The target is UPF0735 ACT domain-containing protein EOM69_04080, from Clostridia.

Target sequence: MEKKERLFLVSESALPEGMRAVCEAQELLRQGKARTVGEAVCAVGISRSAYYKYRDHVRPFFDAYQGKIMTLQAVLADRAGLLSVFLNVLAKAGINVLTVNQNIPIGGEASITLSLHTGQMKITVEAMTKKLLALDGVVNVQVVLSS

Starting nanobody, numbered sequentially along its chain: QVQLVESGGGLVQAGGSLRLSCAVSGRDLDEFAMGWFRQAPGKEREFVAGIGDSGRLTYVADSAKGRFTISRDNAKNSVYLQMDSLKPEDTALYYCAAIARGDDIWEFQIKLSDYWGQGTQVTVSS

A model of the two together, with the target as the first chain:
């Protein structure tokens, strides 16, 4: 095939119901809540043929940090109150901050390292990082991904 | 017609350092989130580090945390992976990948990227 297959990221509400059901079936199998394709397709209400038609073409966008300890590193301007605002964004997102380490500022900037419990997180990691980077004085953010 | 060319691999002793480069041609680097992946013999390709199109958001695999640093230089149209404190288990073929849009590079696995380099070999001896 001369053309590479192009892929798109779409919201769940924009997916046809049949494609959403395939994604749900894939998730049941990944979680171990269904042990066979037959169990998975029965649970979500689609046929085996519908499942195999889309299996290799759609998958859910997965947040790998759901229910885990996440390490987040950031560089902040050395400004009174900025760390407090930063932490408040995390709290509003449903994140429990377990530890905070802040280095002594160098050149008007300080690095911080946070250990976060994300078990009750209300937004995606992407949405969280966008909110943090939107704060005036946040220079950069690094997320450590569990394997 | 985007092309990615990796360089900077080689043989290094454990504890040593290497800096990998990925030169991008055909389009401007600022159009992409960029990532480094690696594949050891007999293993599946795995994510190492990623960097968003602005450079302000980065991701790093836990196995590389504190040792590997990803950076981008849009003026040179290049992405870099600085690898310090190398271990034998870091031995692998390292690939650069480009994703048009987004900071969630790990969610766009090998099949999601249309732009891969041919790889540069890193071998870490004990």
């Amino acid at each position: 095939m001369e053309k590479k297959e192009r892929l798109f990221l779409v919201s769940e509400s924009a997916l046809p119901e049949g494609m959403r059901a395939v994604c749900e079936a894939q998730e049941l199998l990944r979680q171990g809540k269904a042990r066979t394709v037959g169990e998975a397709v029965c649970a979500v209400g689609i046929s085996r043929s519908a499942y195999y038609k889309y299996r290799d073409h759609v998958r859910p966008f997965f947040d790998a940090y759901q229910g885990k300890i996440m390490t987040l590193q950031a560089v902040l301007a050395d400004r009174a109150g900025l760390l407090s605002v930063f932490l408040n964004v995390l709290a509003k997102a449903g994140i429990n901050v377990l530890t905070v380490n802040q280095n002594i500022p160098i050149g008007g900037e300080a690095s911080i390292t946070l250990s976060l419990h994300t078990g009750q997180m209300k937004i995606t990691v992407e949405a969280m990082t966008k909110k943090l980077l939107a704060l005036d004085g946040v220079v950069n953010v690094q997320v450590v991904l569990s394997s | 017609q985007v092309q990615l060319v990796e360089s900077g691999g080689g043989l290094v002793q454990a504890g040593g350092s290497l800096r990998l480069s990925c030169a991008v041609s055909g389009r401007d680097l600022d159009e992409f989130a960029m990532g480094w992946f690696r594949q050891a013999p007999g293993k599946e390709r795995e994510f190492v580090a990623g960097i968003g199109d602005s450079g302000r958001l980065t991701y790093v695999a836990d196995s590389a945390k504190g040792r590997f640093t990803i950076s981008r230089d849009n003026a040179k149209n290049s992405v870099y992976l600085q690898m310090d404190s190398l271990k034998p288990e870091d031995t692998a073929l390292y690939y650069c990948a480009a994703i048009a849009r987004g900071d969630d590079i790990w969610e766009f696995q090998i099949k999601l990227s249309d732009y891969w380099g041919q790889g540069t070999q890193v071998t870490v001896s004990s």

All structures and binding outcomes here are computed predictions, and none comes from an experiment.

In what direction, if any, would Arg56Met + Leu112Ile move binding to the target?

Prediction: Sharply downward, with no reliable pose. In the starting design, the first template, CDR2 residue Arg56 hydrogen-bonds to the backbone of target Leu133, Val138 and Val139 and rests against Leu133. Methionine cannot donate those bonds. Leu112 in CDR3 has no stable contact, so losing the arginine is the likelier cause, though this mutant cannot separate the edits.

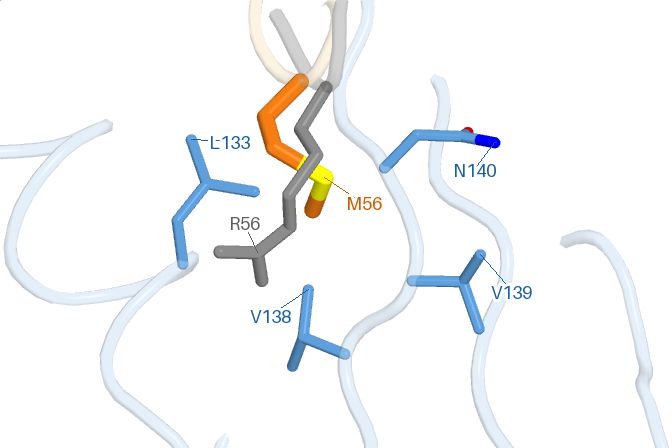
Arg56Met near target Leu133, Val138, Val139 and Asn140, with the old side chain gray, the new one orange and target residues blue. Only one of the repeated predictions is pictured each time, with dashes for its possible hydrogen bonds; the description keeps to bonds found in a majority of the models.

Judge the Lys111Glu mutant: does binding to the target drop?

Prediction: Yes, it drops steeply, and no dependable pose emerges. Lys111 in CDR3 makes no lasting contact with the target, so the contacts do not explain the loss. Reversing its charge may disturb the loop.

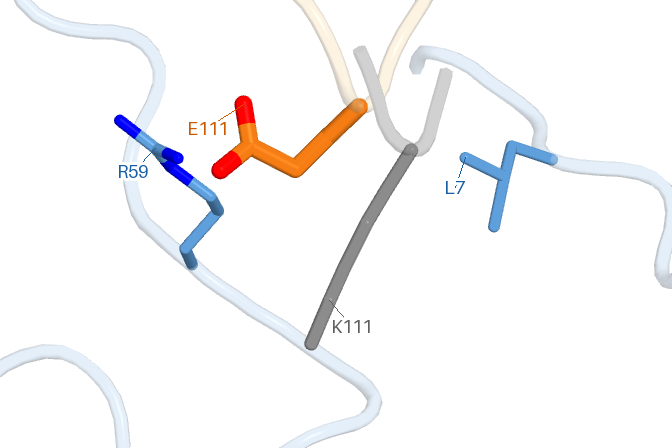
Lys111Glu with target Leu7 and Arg59.

Would leaving Thr58Pro + Leu112Ser off the panel mean missing a better binder?

Prediction: No, binding declines severely and the pose becomes uncertain. Thr58 in CDR2 pairs its backbone with target Val141 and Val143, extending a target strand into a shared sheet, and also hydrogen-bonds to target Gln142. Proline lacks both the backbone NH and the hydroxyl for this job. Making the binder's Leu112 polar could contribute too.

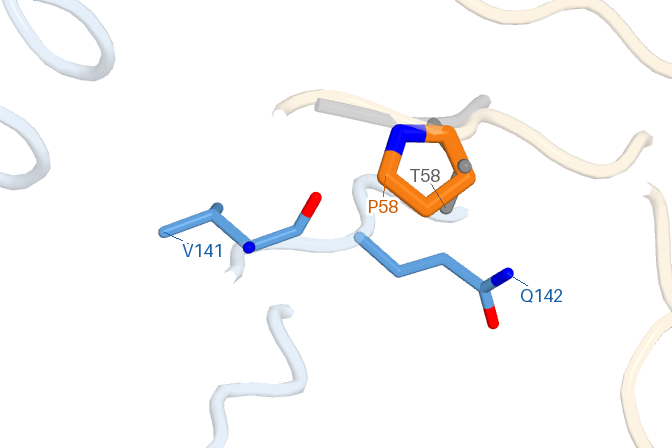
Thr58Pro beside target Val141 and Gln142.

Tell me if Thr58Val compromises binding.

Prediction: Yes, binding is badly compromised, with no trustworthy pose. Valine keeps threonine's branched shape and suits a strand, but has a methyl in place of the hydroxyl. That suggests the hydrogen bond to target Gln142 matters in addition to the backbone pairing.

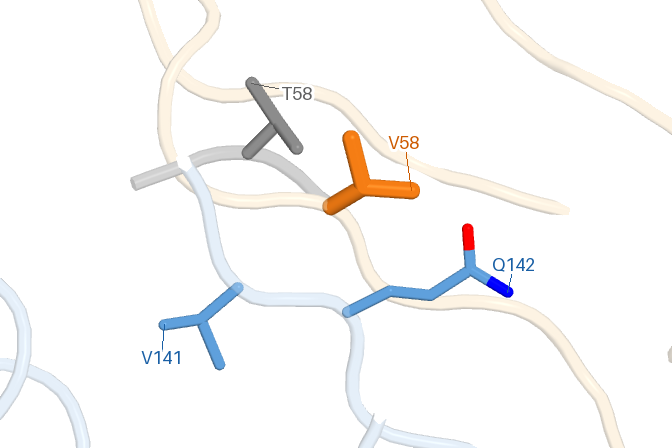
Thr58Val beside target Val141 and Gln142.

Is Glu107Arg + Ile110Phe expected to increase the affinity of the binder for the target?

Prediction: Yes, an increase is expected, and this mutant becomes the template. Both edits lie in CDR3. Glu107 only grazes target Phe61, and Arg107 has no stable contact. Ile110 has none either, whereas the larger, aromatic Phe110 lies against target Leu9 and Phe61. The pose shifts, and the binder's Trp106 gains a hydrogen bond to target Glu126. Added hydrophobic contact and a repositioned loop may both help, but neither edit can take the credit alone.

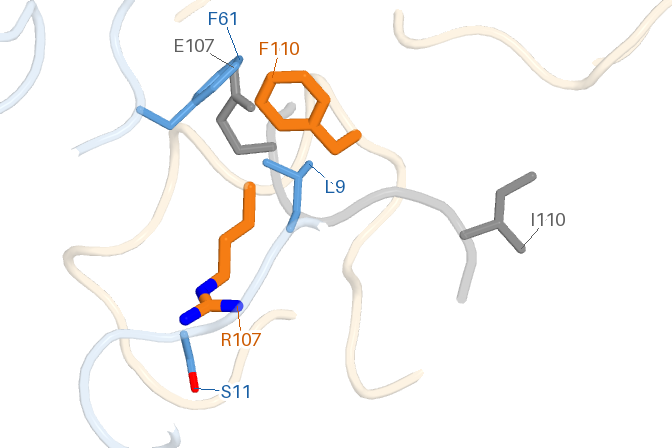
Glu107Arg + Ile110Phe with target Leu9, Ser11 and Phe61.

True or false: Phe108Leu strengthens binding to the target.

Prediction: False; binding gets far weaker, and no convincing pose remains. Phe108 in CDR3 has no persistent target contact to account for this. Its ring may support the loop from within in a way the smaller leucine cannot.

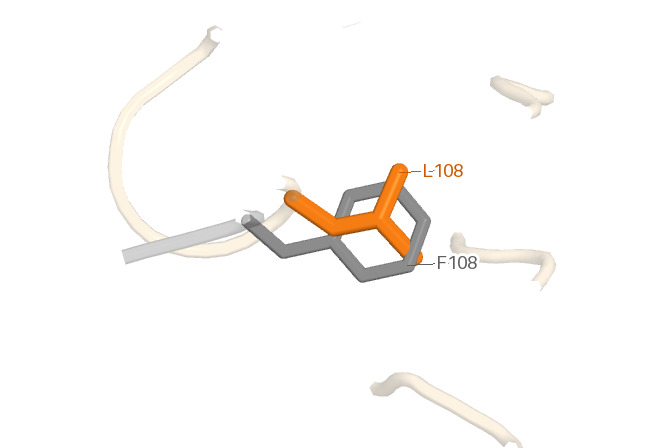
Phe108Leu, with no target residue close enough to be drawn.

In what direction, if any, would Leu57Ile move binding to the target?

Prediction: Downward. Leu57 in CDR2 nestles between Thr129 on the target's helix and Val141 on its strand. Ile57 keeps Thr129 but trades Val141 for Leu133, and the bond from binder Trp106 to target Glu126 disappears. The two side chains are similarly hydrophobic, so the site appears to prefer leucine's shape.

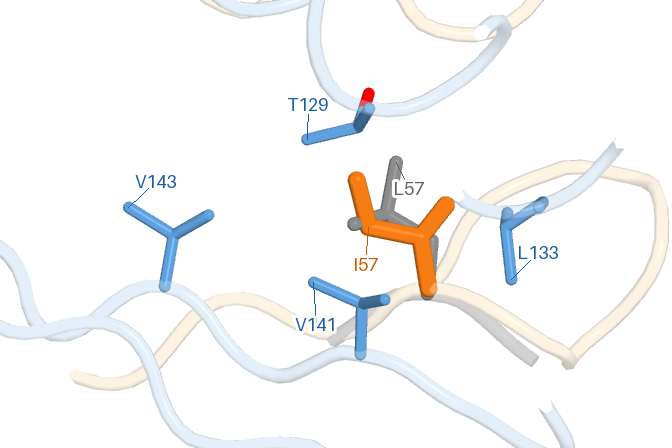
Leu57Ile among target Thr129, Leu133, Val141 and Val143.

Judge the Arg56Lys mutant: does binding to the target drop?

Prediction: Yes, it drops a long way. Lys56 retains the main-chain bond to target Val141, but loses arginine's bonds to the backbone of target Leu133, Val138 and Val139, along with its packing against Leu133. Positive charge alone seems insufficient: arginine's broad guanidinium group can reach several backbone oxygens at once.

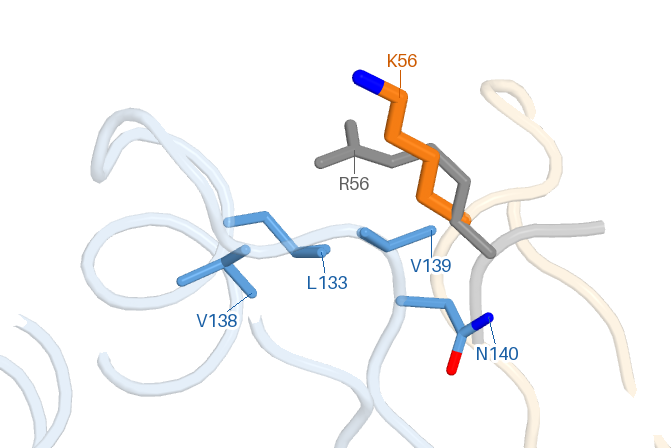
Arg56Lys near target Leu133, Val138, Val139 and Asn140.

Would leaving Tyr59Ile off the panel mean missing a better binder?

Prediction: Yes, it binds better, and it becomes the template. Tyr59 in CDR2 covers target Val143 and Leu145, while the smaller Ile59 touches only Leu145. The pose adjusts, and binder Trp106 now settles against target Val125 and Val143. Removing the tyrosine ring plausibly opens this hydrophobic patch to the tryptophan. The gain comes even though Trp106 gives up its hydrogen bond to target Glu126 and binder Phe110 leaves target Leu9.

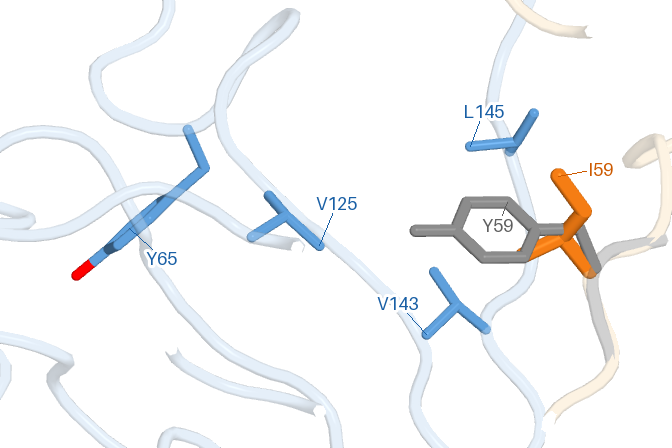
Tyr59Ile with target Tyr65, Val125, Val143 and Leu145.

Tell me if Ile59Tyr + Asp104Leu compromises binding.

Prediction: Yes, binding is heavily compromised. Asp104 in CDR3 sits near the like-charged target Glu126, so leucine might relieve a repulsion. Instead the binder shifts, Leu104 merely brushes target Glu24, and the restored Tyr59 holds no stable contact where Ile59 meets target Leu145. Binder Trp106 also leaves target Val125 and Glu126, and framework Asp62 leaves target Val144. Undoing the favorable isoleucine probably explains part of the loss.

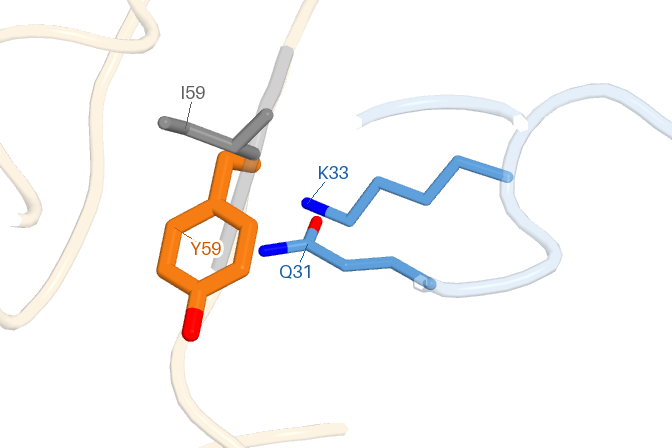
Ile59Tyr with target Gln31 and Lys33.

Is Arg56Met expected to increase the affinity of the binder for the target?

Prediction: No; a large decrease is expected. Here methionine is tested alone. In a shifted pose, it still leans on target Leu133 and keeps the main-chain bond to target Val141, but the side-chain bonds to the target backbone are gone. Lysine keeps the charge and methionine keeps the packing, yet neither substitutes for arginine, which points to its hydrogen bonds as the key feature.

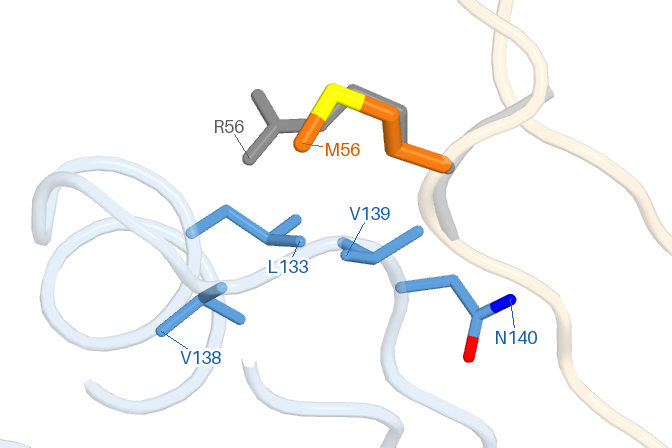
Arg56Met near target Leu133, Val138, Val139 and Asn140.

True or false: Ile59Tyr + Phe110Val strengthens binding to the target.

Prediction: False; binding gets much weaker. Tyr59 reclaims target Val143 alongside Leu145, and binder Trp106 moves off target Val125 and Val143 onto Phe61 as the pose changes. A new contact between binder Ile105 and target Leu145 does not make up the difference. This fits the idea that tyrosine and tryptophan compete for one patch. Neither Phe110 in this template nor Val110 contacts the target steadily, so that edit's share is unclear.

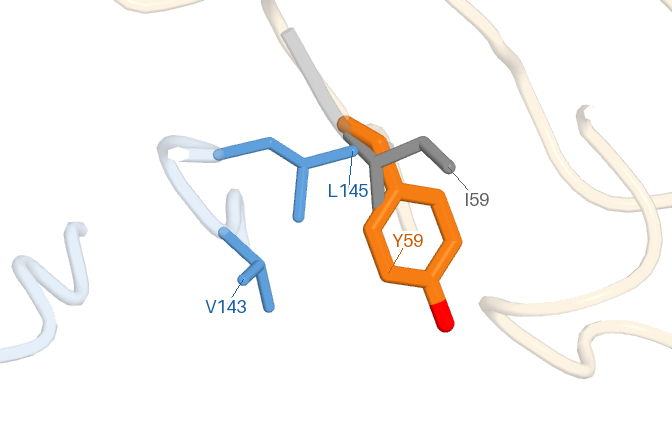
Ile59Tyr beside target Val143 and Leu145.

In what direction, if any, would Trp106Ala move binding to the target?

Prediction: Steeply downward. Trp106 in CDR3 spans Val125, Glu126 and Thr129 on the target's helix and Val143 on its strand. Alanine keeps none of these contacts, and the binder shifts. The broad indole ring appears to be a main anchor that a methyl group is too small to replace.

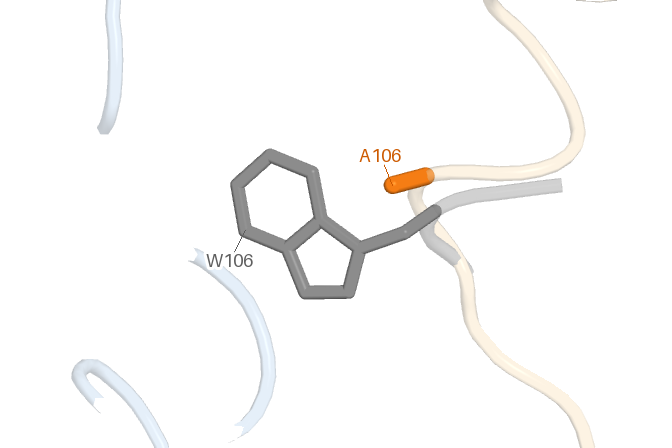
Trp106Ala, with no target residue close enough to be drawn.

Judge the Asp104Leu + Gln109Arg mutant: does binding to the target drop?

Prediction: No, it holds about steady, and the template stays. The pose shifts, and Leu104 just skims target Glu126 without aspartate's unfavorable charge. Gln109 in CDR3 rests on target Leu145, whereas Arg109 only brushes Leu145 and Tyr65. Relieved repulsion may offset lost packing, or both edits may matter little. Leu104 is at least tolerated in this combination, which retains Ile59.

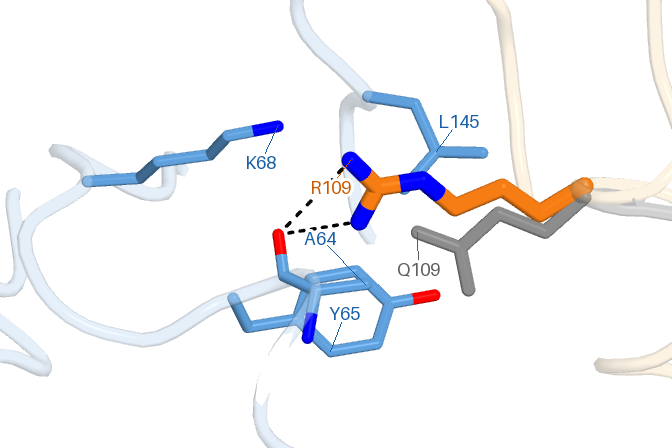
Gln109Arg with target Ala64, Tyr65, Lys68 and Leu145.

Would leaving Leu57Asn off the panel mean missing a better binder?

Prediction: No, binding falls sharply and no reliable pose is found. Asparagine puts a polar amide where leucine fills the space by target Thr129 and Val141. Since isoleucine costs less, the site seems to need a hydrophobic side chain first and the proper branching second.

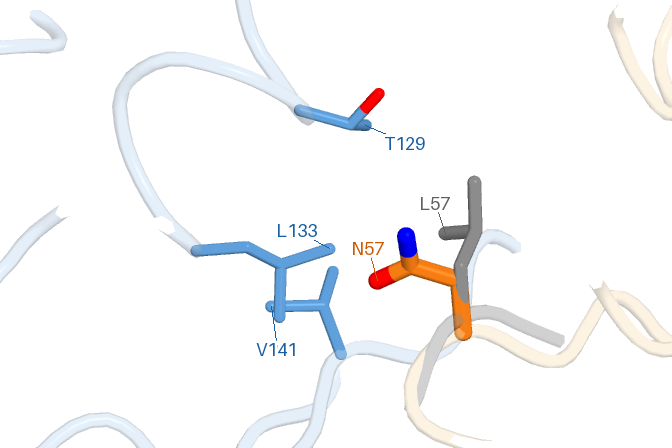
Leu57Asn among target Thr129, Leu133 and Val141.

Tell me if Thr58Asp + Ile59Leu compromises binding.

Prediction: Yes, binding is severely compromised, and the pose is unresolved. Aspartate replaces the hydroxyl available to target Gln142 with a charged group, while leucine reshapes the side chain facing target Leu145. Both favor strands less than the residues they replace, which could loosen the shared sheet. The other edits at binder position 58 cast suspicion on aspartate, but the two effects are not separated.

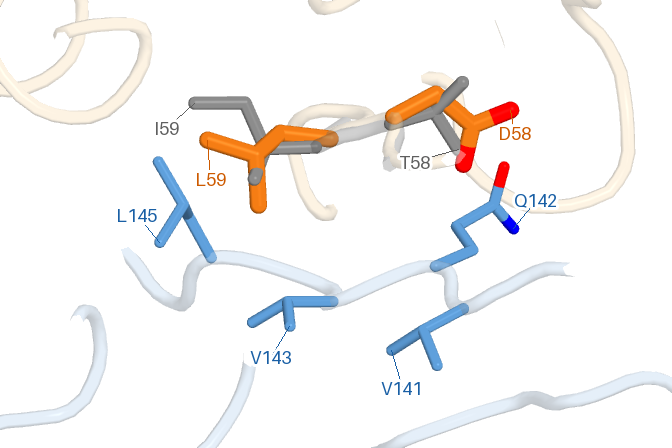
Thr58Asp + Ile59Leu along target Val141, Gln142, Val143 and Leu145.

Is Arg56Trp + Trp106Arg expected to increase the affinity of the binder for the target?

Prediction: No; a large decrease is expected, with no credible pose. Tryptophan cannot reproduce arginine's fan of bonds to the backbone of target Leu133, Val138 and Val139. Arginine, in turn, brings a charge to the hydrophobic patch at target Val125 and Val143, even if Glu126 is nearby. Both positions are sensitive to single edits, so either could be responsible.

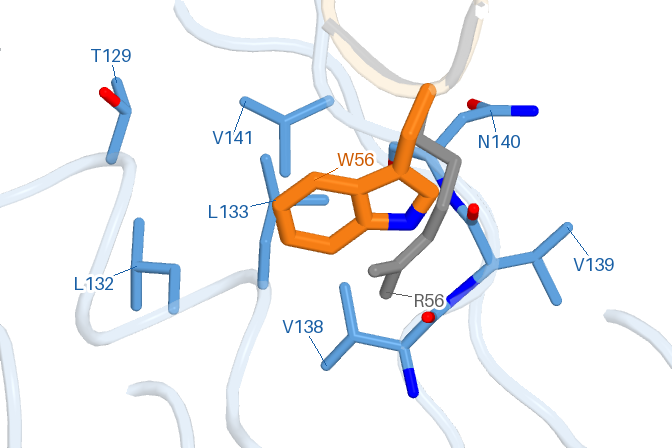
Arg56Trp near target Thr129, Leu133, Val138, Val139 and Val141.

Which design comes out best overall?

Prediction: The template carrying Tyr59Ile + Glu107Arg + Ile110Phe. It is expected to bind far better than the starting design, though confidence in its modelled interface is moderate.

Final sequence: QVQLVESGGGLVQAGGSLRLSCAVSGRDLDEFAMGWFRQAPGKEREFVAGIGDSGRLTIVADSAKGRFTISRDNAKNSVYLQMDSLKPEDTALYYCAAIARGDDIWRFQFKLSDYWGQGTQVTVSS

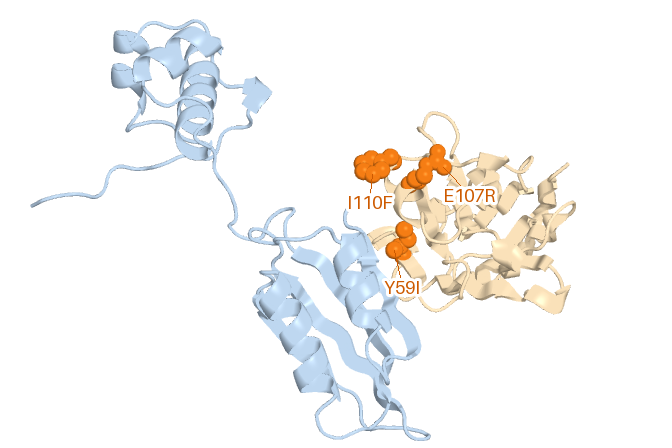
The final complex, with the target pale blue, the binder pale orange and the side chains that differ from the start as orange spheres.

What does this target want from a binder?

The predictions favor a binder that pairs its backbone, through Arg56, Thr58, Val60 and Asp62, with the target strand from Val141 to Leu145. Framework residues add packing, Phe47 against target Leu145 and Lys65 against target Val144, though no mutant tests them.

In CDR2, they favor arginine at 56 to bond with the target backbone, leucine at 57 to fit between helix and strand, and threonine at 58 to bond with target Gln142. At 59, isoleucine is preferred to tyrosine, apparently because it leaves room for the large CDR3 ring of Trp106 to cover target Val125 and Val143. Binder Arg107 and Phe110 help as a pair, although neither holds a steady contact in the final model.

The predictions argue against replacing binder Arg56, Leu57 or Thr58, even with close relatives, and against shrinking or crowding Trp106. They also warn against treating CDR3 residues as free to change because they do not touch the target: Phe108Leu and Lys111Glu each sharply reduce predicted binding.